# Mutating a nanobody against a carrier domain-containing protein

Target, a carrier domain-containing protein or one domain of it: MTSKSARFEEILTIIQNIIADMTGNEIEDVDPQYNLEDDLGITEIDFKRILKTINSYFNIELNHKEISEEIETVTELTILVQDESELG

Starting nanobody (VHH): QVQLQESGGGLVQAGGSLRLSCAASGSISSITFTTWYRQAPGKQREWVATMRSTGSIYYASSVEGRFTLSRDNAKNTVYLQMNSLKPEDTAVYYCNLLIGGTRYWGQGTQVTVSS

The predicted pose of the binder on its target:
Amino acid sequence: MTSKSARFEEILTIIQNIIADMTGNEIEDVDPQYNLEDDLGITEIDFKRILKTINSYFNIELNHKEISEEIETVTELTILVQDESELG
Amino acid sequence: QVQLQESGGGLVQAGGSLRLSCAASGSISSITFTTWYRQAPGKQREWVATMRSTGSIYYASSVEGRFTLSRDNAKNTVYLQMNSLKPEDTAVYYCNLLIGGTRYWGQGTQVTVSS
């Protein structure tokens, strides 16, 4: 049985890999508490590409316009992804 | 403008319990994210728990099963119930609220768990 927190950590790792690949960072350099723009330098264009990859991987439809003002950190993005993947 | 007041910290023996409060005052619109963080001396800030306005609640694996996040909308107050406390839970705990697209931080409240 996978706990909610175990699933969270699983999703977090996947998101860290996507971000690391897109930004040229190592996965351990993508700190869960980092701000996507301020700490990781993720631009609006980068964020749209990251969301496209996430949506494809998890079979969900997160929309950049809807979430850009709601989340700032890797952890917060992870929470949104888990919520959407579990709500169907 | 919104102000956050954290309270409920203190010194407690291992195995004990504390309830932290984060009370918001001022022009409170919708609260979309409620997050508790903690930071121990010499360590990076650690995410503890988050509640979304949709009712979803997430916990760090280190606290899941021991900590419970809840909210009293009438009082604009968020609670973190901490049970079965361990010395490694010792830290300054911060609440963070996302209200109307703006992120607000509390001043922090010290929790010290002695063995």
């Amino acid at each position: 049985m996978t706990s909610k927190s175990a699933r969270f950590e699983e999703i977090l790792t996947i998101i860290q890999n996507i971000i690391a690949d897109m930004t040229g960072n190592e996965i351990e350099d993508v700190d869960p508490q980092y701000n996507l723009e301020d700490d990781l330098g993720i631009t609006e264009i980068d964020f749209k590409r990251i969301l496209k990859t996430i949506n494809s991987y998890f079979n969900i439809e997160l929309n950049h316009k809807e979430i850009s003002e709601e989340i700032e950190t890797v952890t917060e993005l992870t929470i949104l992804v888990q919520d959407e993947s579990e709500l169907g | 403008q919104v102000q956050l007041q954290e309270s409920g910290g203190g010194l407690v023996q291992a195995g004990g319990s504390l309830r932290l409060s984060c009370a918001a005052s001022g022009s409170i619109s919708s609260i979309t994210f409620t997050t508790w963080y903690r930071q121990a001396p010499g360590k990076q800030r650690e995410w503890v728990a988050t509640m979304r306005s949709t009712g979803s609640i997430y916990y760090a694996s280190s606290v899941e099963g021991r900590f419970t996040l809840s909210r009293d909308n009438a009082k604009n107050t968020v609670y973190l119930q901490m049970n079965s406390l361990k010395p490694e839970d010792t830290a300054v705990y911060y609440c963070n609220l996302l209200i109307g697209g703006t992120r607000y931080w509390g001043q922090g409240t010290q929790v010290t768990v002695s063995s």

The site was largely helical and acidic. Target E70, E72, E76 and D83 supplied negative charge, F8, I79 and L80 offered hydrophobic surface, and K4, S5 and Q33 added polar contacts. The nanobody met it with all three CDRs and part of its framework.

All structures and outcomes here were predicted, and none was measured. Numbering runs sequentially along each chain, without an antibody scheme. Mutations were made in the nanobody, always on the parent sequence, meaning the best design so far.

## Trial 1

T54S, I57R, Y58T and Y59N altered CDR2. Y58 had packed against target K4, I79, Q82 and D83, hydrogen-bonding to the last. I57 had made a backbone hydrogen bond to target K4, while T54 and Y59 had grazed target D83 and S5, respectively.

The design ranked far lower, with no reliable pose. Losing the broad tyrosine contact was a plausible cause, though it was not isolated.

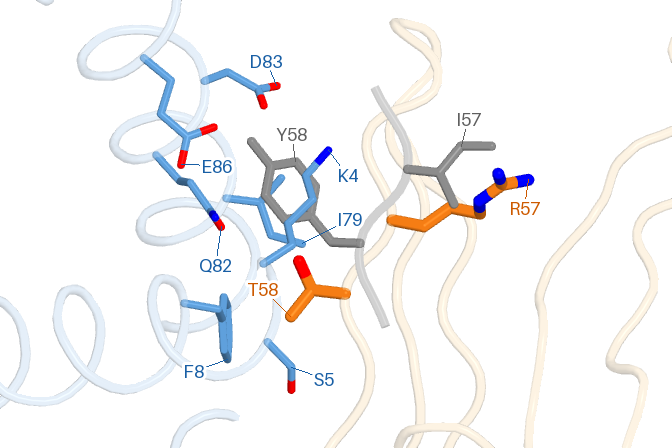
Y58T and I57R near target K4, I79 and D83, with old side chains gray, new ones orange and target residues blue. Each close-up shows one of several predicted models, with close polar atoms joined by dashes; some don't hold up in repeat predictions, and the text doesn't count them.

## Trial 2

L98V and R103N shortened two CDR3 side chains. L98 had rested on target E70, and R103 had formed salt bridges with target E72 and E76.

The ranking was essentially unchanged, and the parent sequence stayed. V98 only brushed the target, but N103 hydrogen-bonded to both of arginine's former partners. Those bonds, with added F33 packing on target E76 and I79, may have offset the lost charge.

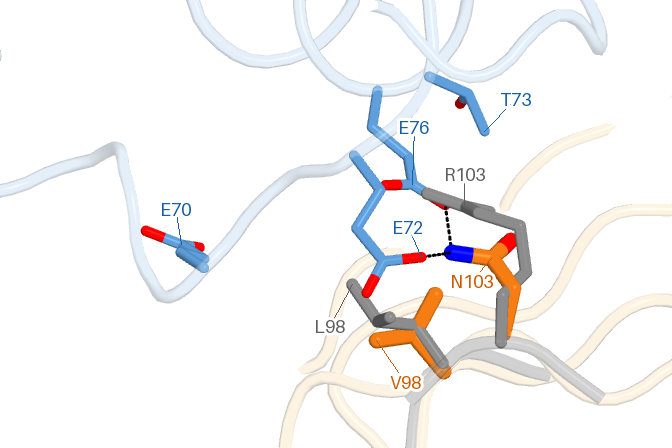
R103N and L98V near target E70, E72 and E76, with the old binder overlaid on the new pose.

## Trial 3

I57P replaced the residue whose backbone bonded to target K4, and L98K replaced the leucine lying on target E70.

This pair ranked higher and became the parent sequence. P57 kept the backbone bond, while K98 formed a salt bridge with target E72 and a hydrogen bond to the backbone of E70. A positive charge beside this acidic patch probably helped, although the two mutations were not tested separately.

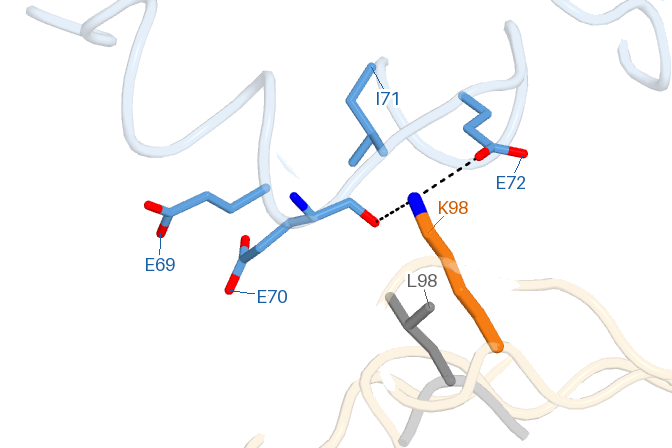
L98K beside target E69, E70, I71 and E72.

## Trial 4

F33Y, T50S, K98N and R103Y came together. In CDR1, F33 had packed on target E70, I71 and E76, while T50 had touched target I79. K98 and R103 had both paired with target E72, and R103 with E76 too.

No dependable pose emerged, and the variant ranked far lower. Removing both CDR3 charges may have cost too much against the glutamates.

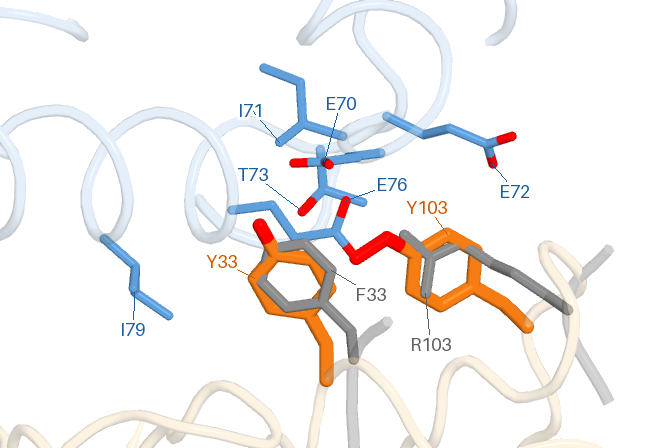
R103Y and F33Y near target E70, E72 and E76.

## Trial 5

The mutations were F33N, R52H, Y58V and K98H. F33 and K98 had engaged the patch around target E70. R52 had formed salt bridges with target E70 and D83 while lying across I79 and L80, and Y58 had covered target K4, F8, I79, Q82 and D83.

The result ranked far below the parent sequence and lacked a credible pose. Two aromatic rings and two dependable positive charges went at once, so no single loss could be blamed.

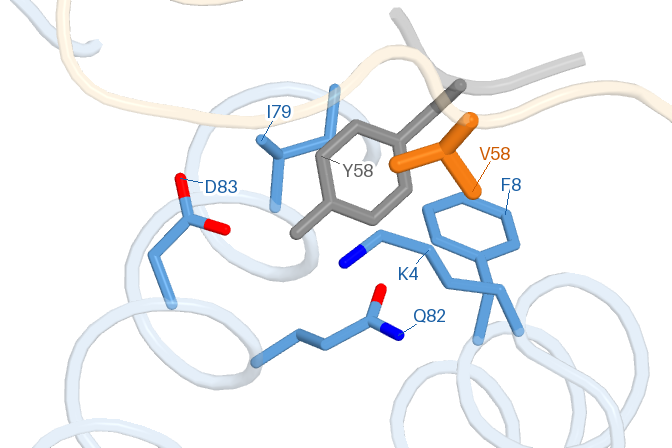
Y58V among target K4, F8, I79, Q82 and D83.

## Trial 6

F33L removed the ring against target E70, I71 and E76, and R103N removed the charge facing target E72 and E76.

The design ranked lower. In a shifted pose, L33 packed on target E76 and I79, N103 hydrogen-bonded to E72 and E76, and nanobody R52 lost its salt bridge to E70. Since N103 had been tolerated in trial 2, the leucine or the combination may have been responsible.

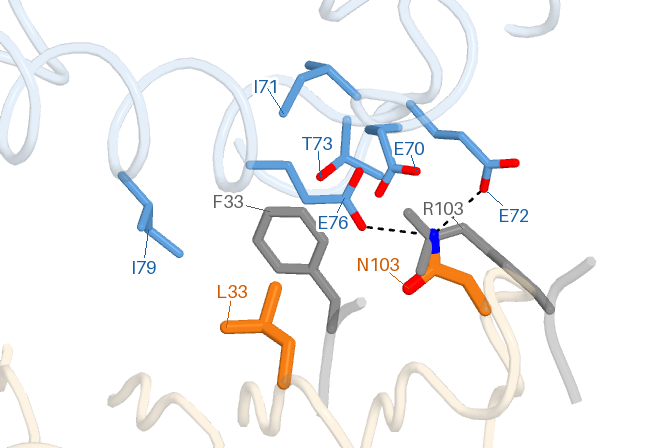
R103N and F33L near target E70, E72, E76 and I79.

## Trial 7

F33Y accompanied S56D, P57T and Y58H. F33 had lain on target E70, I71 and E76, S56 and the P57 backbone had bonded to target K4, and Y58 had stretched from target F8 to D83.

These mutations ranked lower. T57 kept the backbone bond, but Y33 packed only on target E70, and H58 retained its D83 hydrogen bond while losing F8 and Q82. D56 sat close to target D83, so charge repulsion probably compounded the thinner packing.

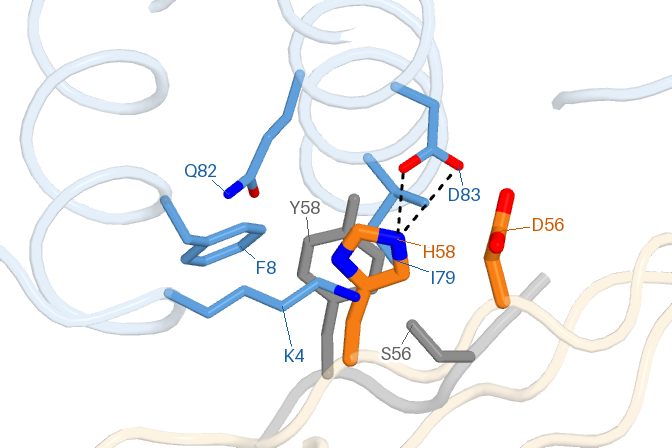
Y58H and S56D near target K4, I79 and D83.

## Trial 8

F33Y added a hydroxyl to the ring on target E70, I71 and E76. T50I enlarged the threonine touching target I79.

The ranking fell far lower, and the complex could not be modelled with confidence. Y33 had been compatible with a pose in trial 7, which cast some suspicion on crowding by I50.

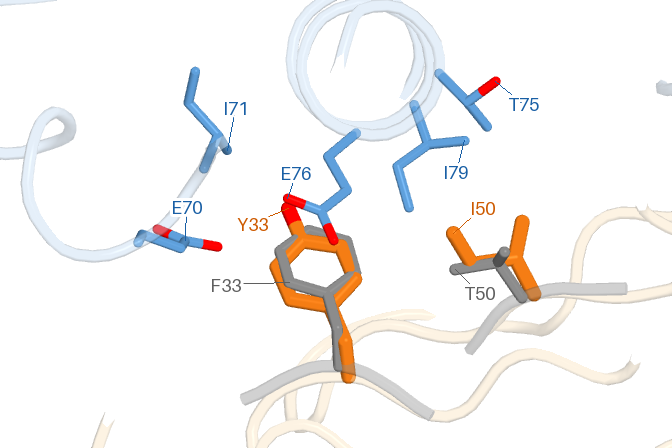
F33Y and T50I near target E70, E76 and I79.

## Trial 9

Y58F and R103K were both conservative. Y58 had hydrogen-bonded to target D83 amid its packing contacts, and R103 had bridged target E72 and E76.

The pair ranked far lower, with no trustworthy pose. Lysine kept the charge, whereas phenylalanine had no hydroxyl to offer target D83. That loss was a possible explanation, but neither mutation was tested alone.

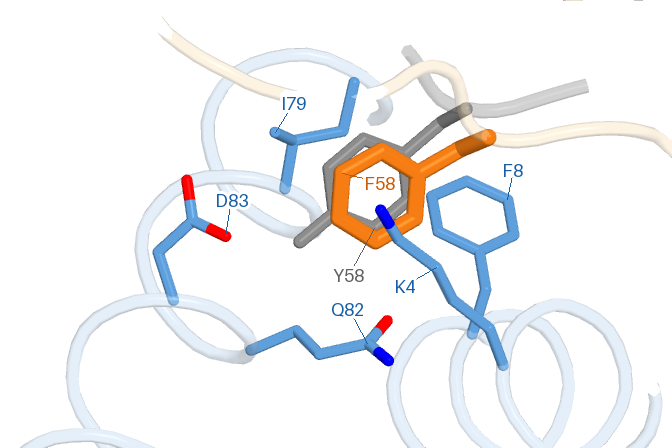
Y58F among target K4, F8, I79, Q82 and D83.

## Trial 10

This trial combined T50S, R52K, P57G and G101R. T50 had touched target I79, R52 had linked target E70 and D83, and the P57 backbone had bonded to target K4. G101 had made no lasting contact.

It ranked far lower and gave no convincing pose, despite the added positive charge. Lysine may have spanned the two acids less well than arginine, and glycine may have loosened CDR2.

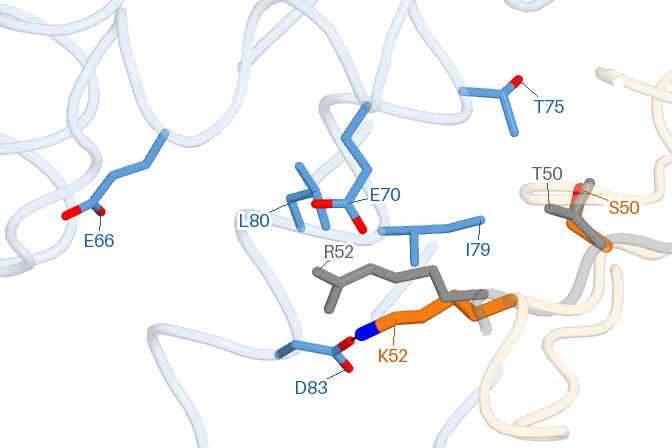
R52K and T50S near target E70, I79 and D83.

## Trial 11

G101N changed a glycine without steady target contact, and R103L changed the arginine paired with target E72 and E76.

The variant ranked far lower, its pose unresolved. Leucine could offer those glutamates neither charge nor side-chain hydrogen bonds, although losing glycine might also have strained the loop.

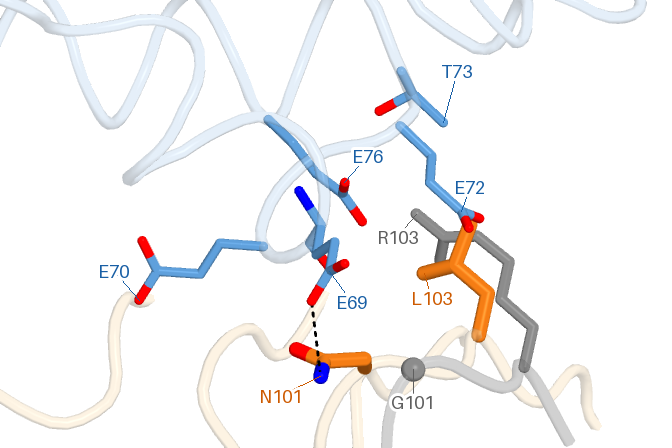
R103L and G101N near target E70, E72 and E76.

## Trial 12

T32V and F33M in CDR1 joined P57R and R103K. T32 had skimmed target E70, and F33 had packed on E70, I71 and E76. The P57 backbone had bonded to target K4, and R103 had paired with target E72 and E76.

The combination ranked higher and was carried forward as the parent sequence. V32 packed on target E70, and M33 on E70 and E76. R57 kept the backbone bond and K103 the salt bridges. Nanobody S56 switched from target K4 to D83, and Y58 gained a hydrogen bond to the D83 backbone. A better fit around E70 and D83 may have helped, but no mutation could be credited alone. R57 and K103 had each appeared in much poorer designs, so context evidently mattered.

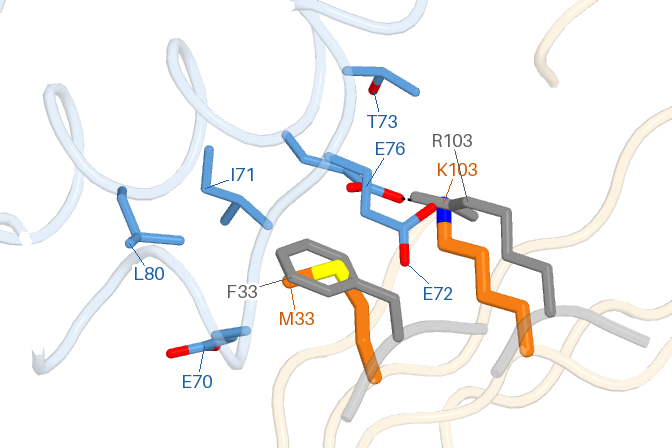
R103K and F33M near target E70, E72 and E76.

## Trial 13

V32I, M33N, R52L and Y58L were introduced. V32 and M33 had packed on target E70, R52 had bridged target E70 and D83, and Y58 had bonded to D83 while covering F8 and I79.

The design ranked far lower and had no reliable pose. Neither leucine side chain could hydrogen-bond to target D83, which may have left that acid poorly partnered.

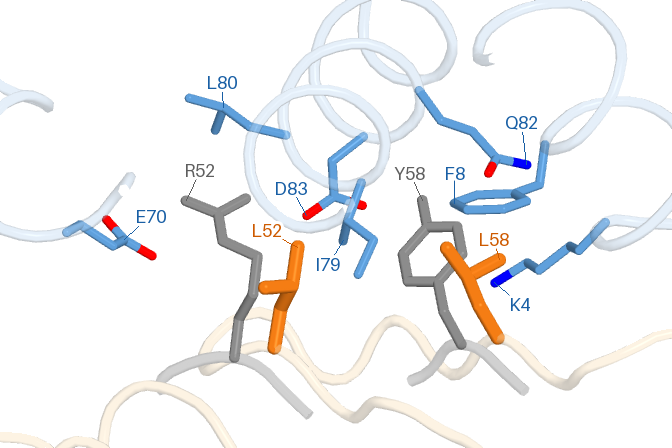
Y58L and R52L near target E70, I79 and D83.

## Trial 14

M33F, K98L and K103R restored starting residues, alongside R57T. M33 had touched target E70 and E76, and the R57 backbone had bonded to target K4. K98 had bonded to the backbone of target E69 and E70, and both lysines had paired with E72.

This variant ranked far lower, without a credible pose. Losing K98 probably hurt, but the contacts did not fully explain the result, since the starting design had held a pose with L98.

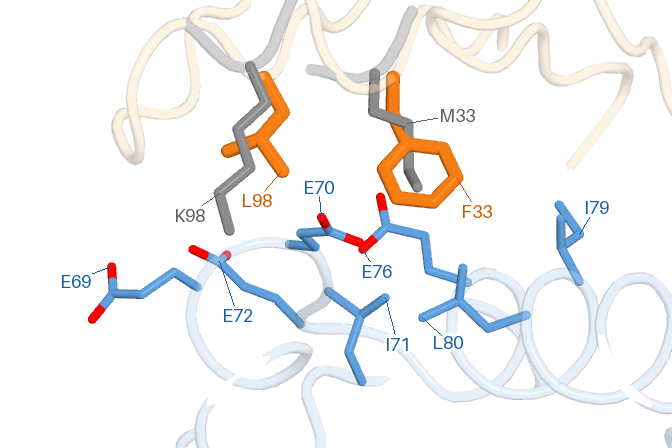
M33F and K98L near target E70, E72 and E76.

## Trial 15

T50P, R57K, Y58L and Y59F reworked CDR2. T50 had touched target I79, the R57 backbone had bonded to K4, Y58 had spanned F8 to D83, and Y59 had grazed S5.

A far lower ranking followed, with no dependable pose. Proline may have distorted the strand at position 50, while L58 gave up the tyrosine's ring and hydroxyl.

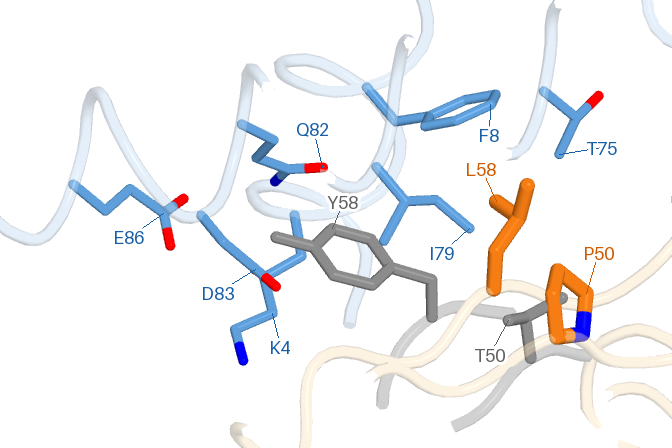
Y58L and T50P near target F8, I79 and D83.

## Trial 16

The mutations were V32S, M33F, I99W and K103R. V32 had packed on target E70, M33 on E70 and E76, and K103 had bridged E72 and E76. I99 had no persistent contact.

The design ranked far lower, though it retained a pose. S32 still touched target E70, F33 spread onto I71, I79 and L80, R103 kept the salt bridges, and W99 made no steady contact. Nanobody K98 lost its bond to the target E70 backbone, but the contacts hardly accounted for so large a drop.

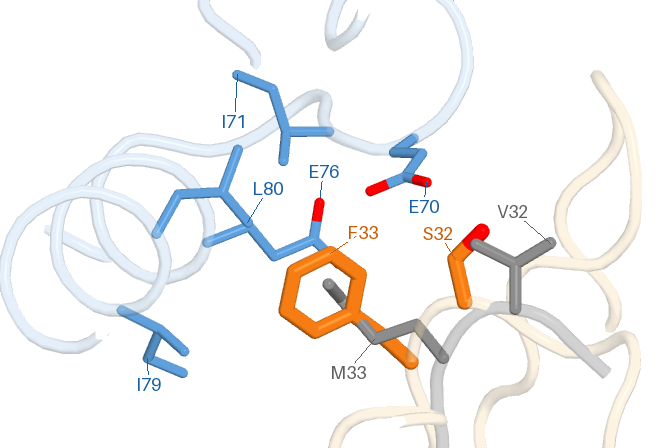
M33F and V32S near target E70, E76, I79 and L80.

## Trial 17

V32F, R52T, S56L and Y58I came together. V32 had packed on target E70, R52 had bridged E70 and D83, and both S56 and Y58 had hydrogen-bonded to D83.

The variant ranked about level with the parent sequence, which was kept. The pose shifted, and F32 reached target L80, L56 packed on K4, Q82 and D83, and I58 covered K4, F8 and I79. Nanobody T52 and T54 now hydrogen-bonded to target D83. This new packing and these replacement bonds probably compensated for losing the arginine and tyrosine.

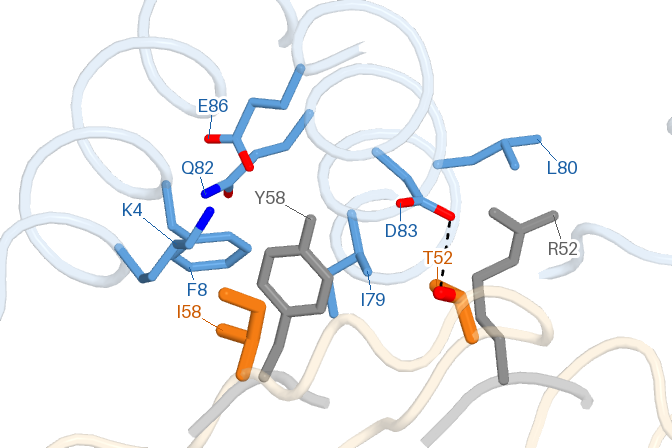
Y58I and R52T near target F8, I79 and D83.

## What the target wants from a binder

The best design came from trial 12 and differed from the start by T32V, F33M, I57R, L98K and R103K. It ranked far higher than the starting nanobody, with a moderately confident predicted interface.

Final sequence: QVQLQESGGGLVQAGGSLRLSCAASGSISSIVMTTWYRQAPGKQREWVATMRSTGSRYYASSVEGRFTLSRDNAKNTVYLQMNSLKPEDTAVYYCNLKIGGTKYWGQGTQVTVSS

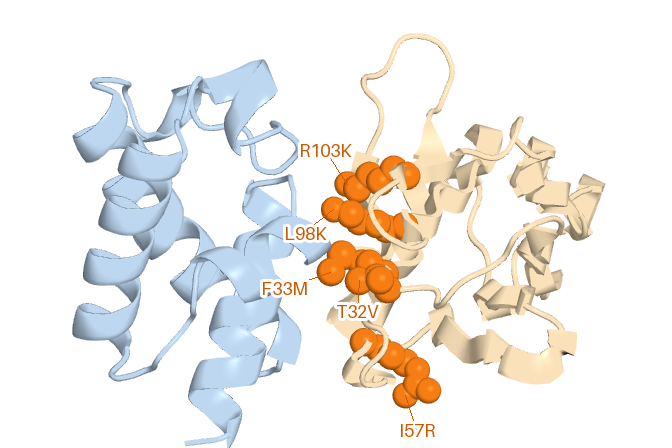
The whole final complex, with the target pale blue, the binder pale orange and side chains that differ from the start as orange spheres.

The predictions favored positive CDR3 side chains against the target's glutamates: K98 by E70 and E72, and K103 by E72 and E76. Arginine also made the position 103 salt bridges, and asparagine was tolerated there in one setting. In CDR1, V32 and M33 supplied nonpolar packing on target E70, while the wider contact of F33 did not guarantee a higher rank.

In CDR2, the predictions favored hydrogen-bond donors for target D83 and hydrophobic cover over F8 and I79. R52 and Y58 provided these together, and the only replacement that held its rank met both needs another way. Position 57 bonded through its backbone and accepted varied side chains. Framework Y37 and R45 against target Q33, W47 on F8 and T75, and E64 at S5 completed the interface.

The predictions argued against an acid at position 56, a hydrophobic residue at 103, and giving up K98 or T50. Every design that replaced T50 lost its pose. Because mutations always came in groups, each of these preferences remained an inference.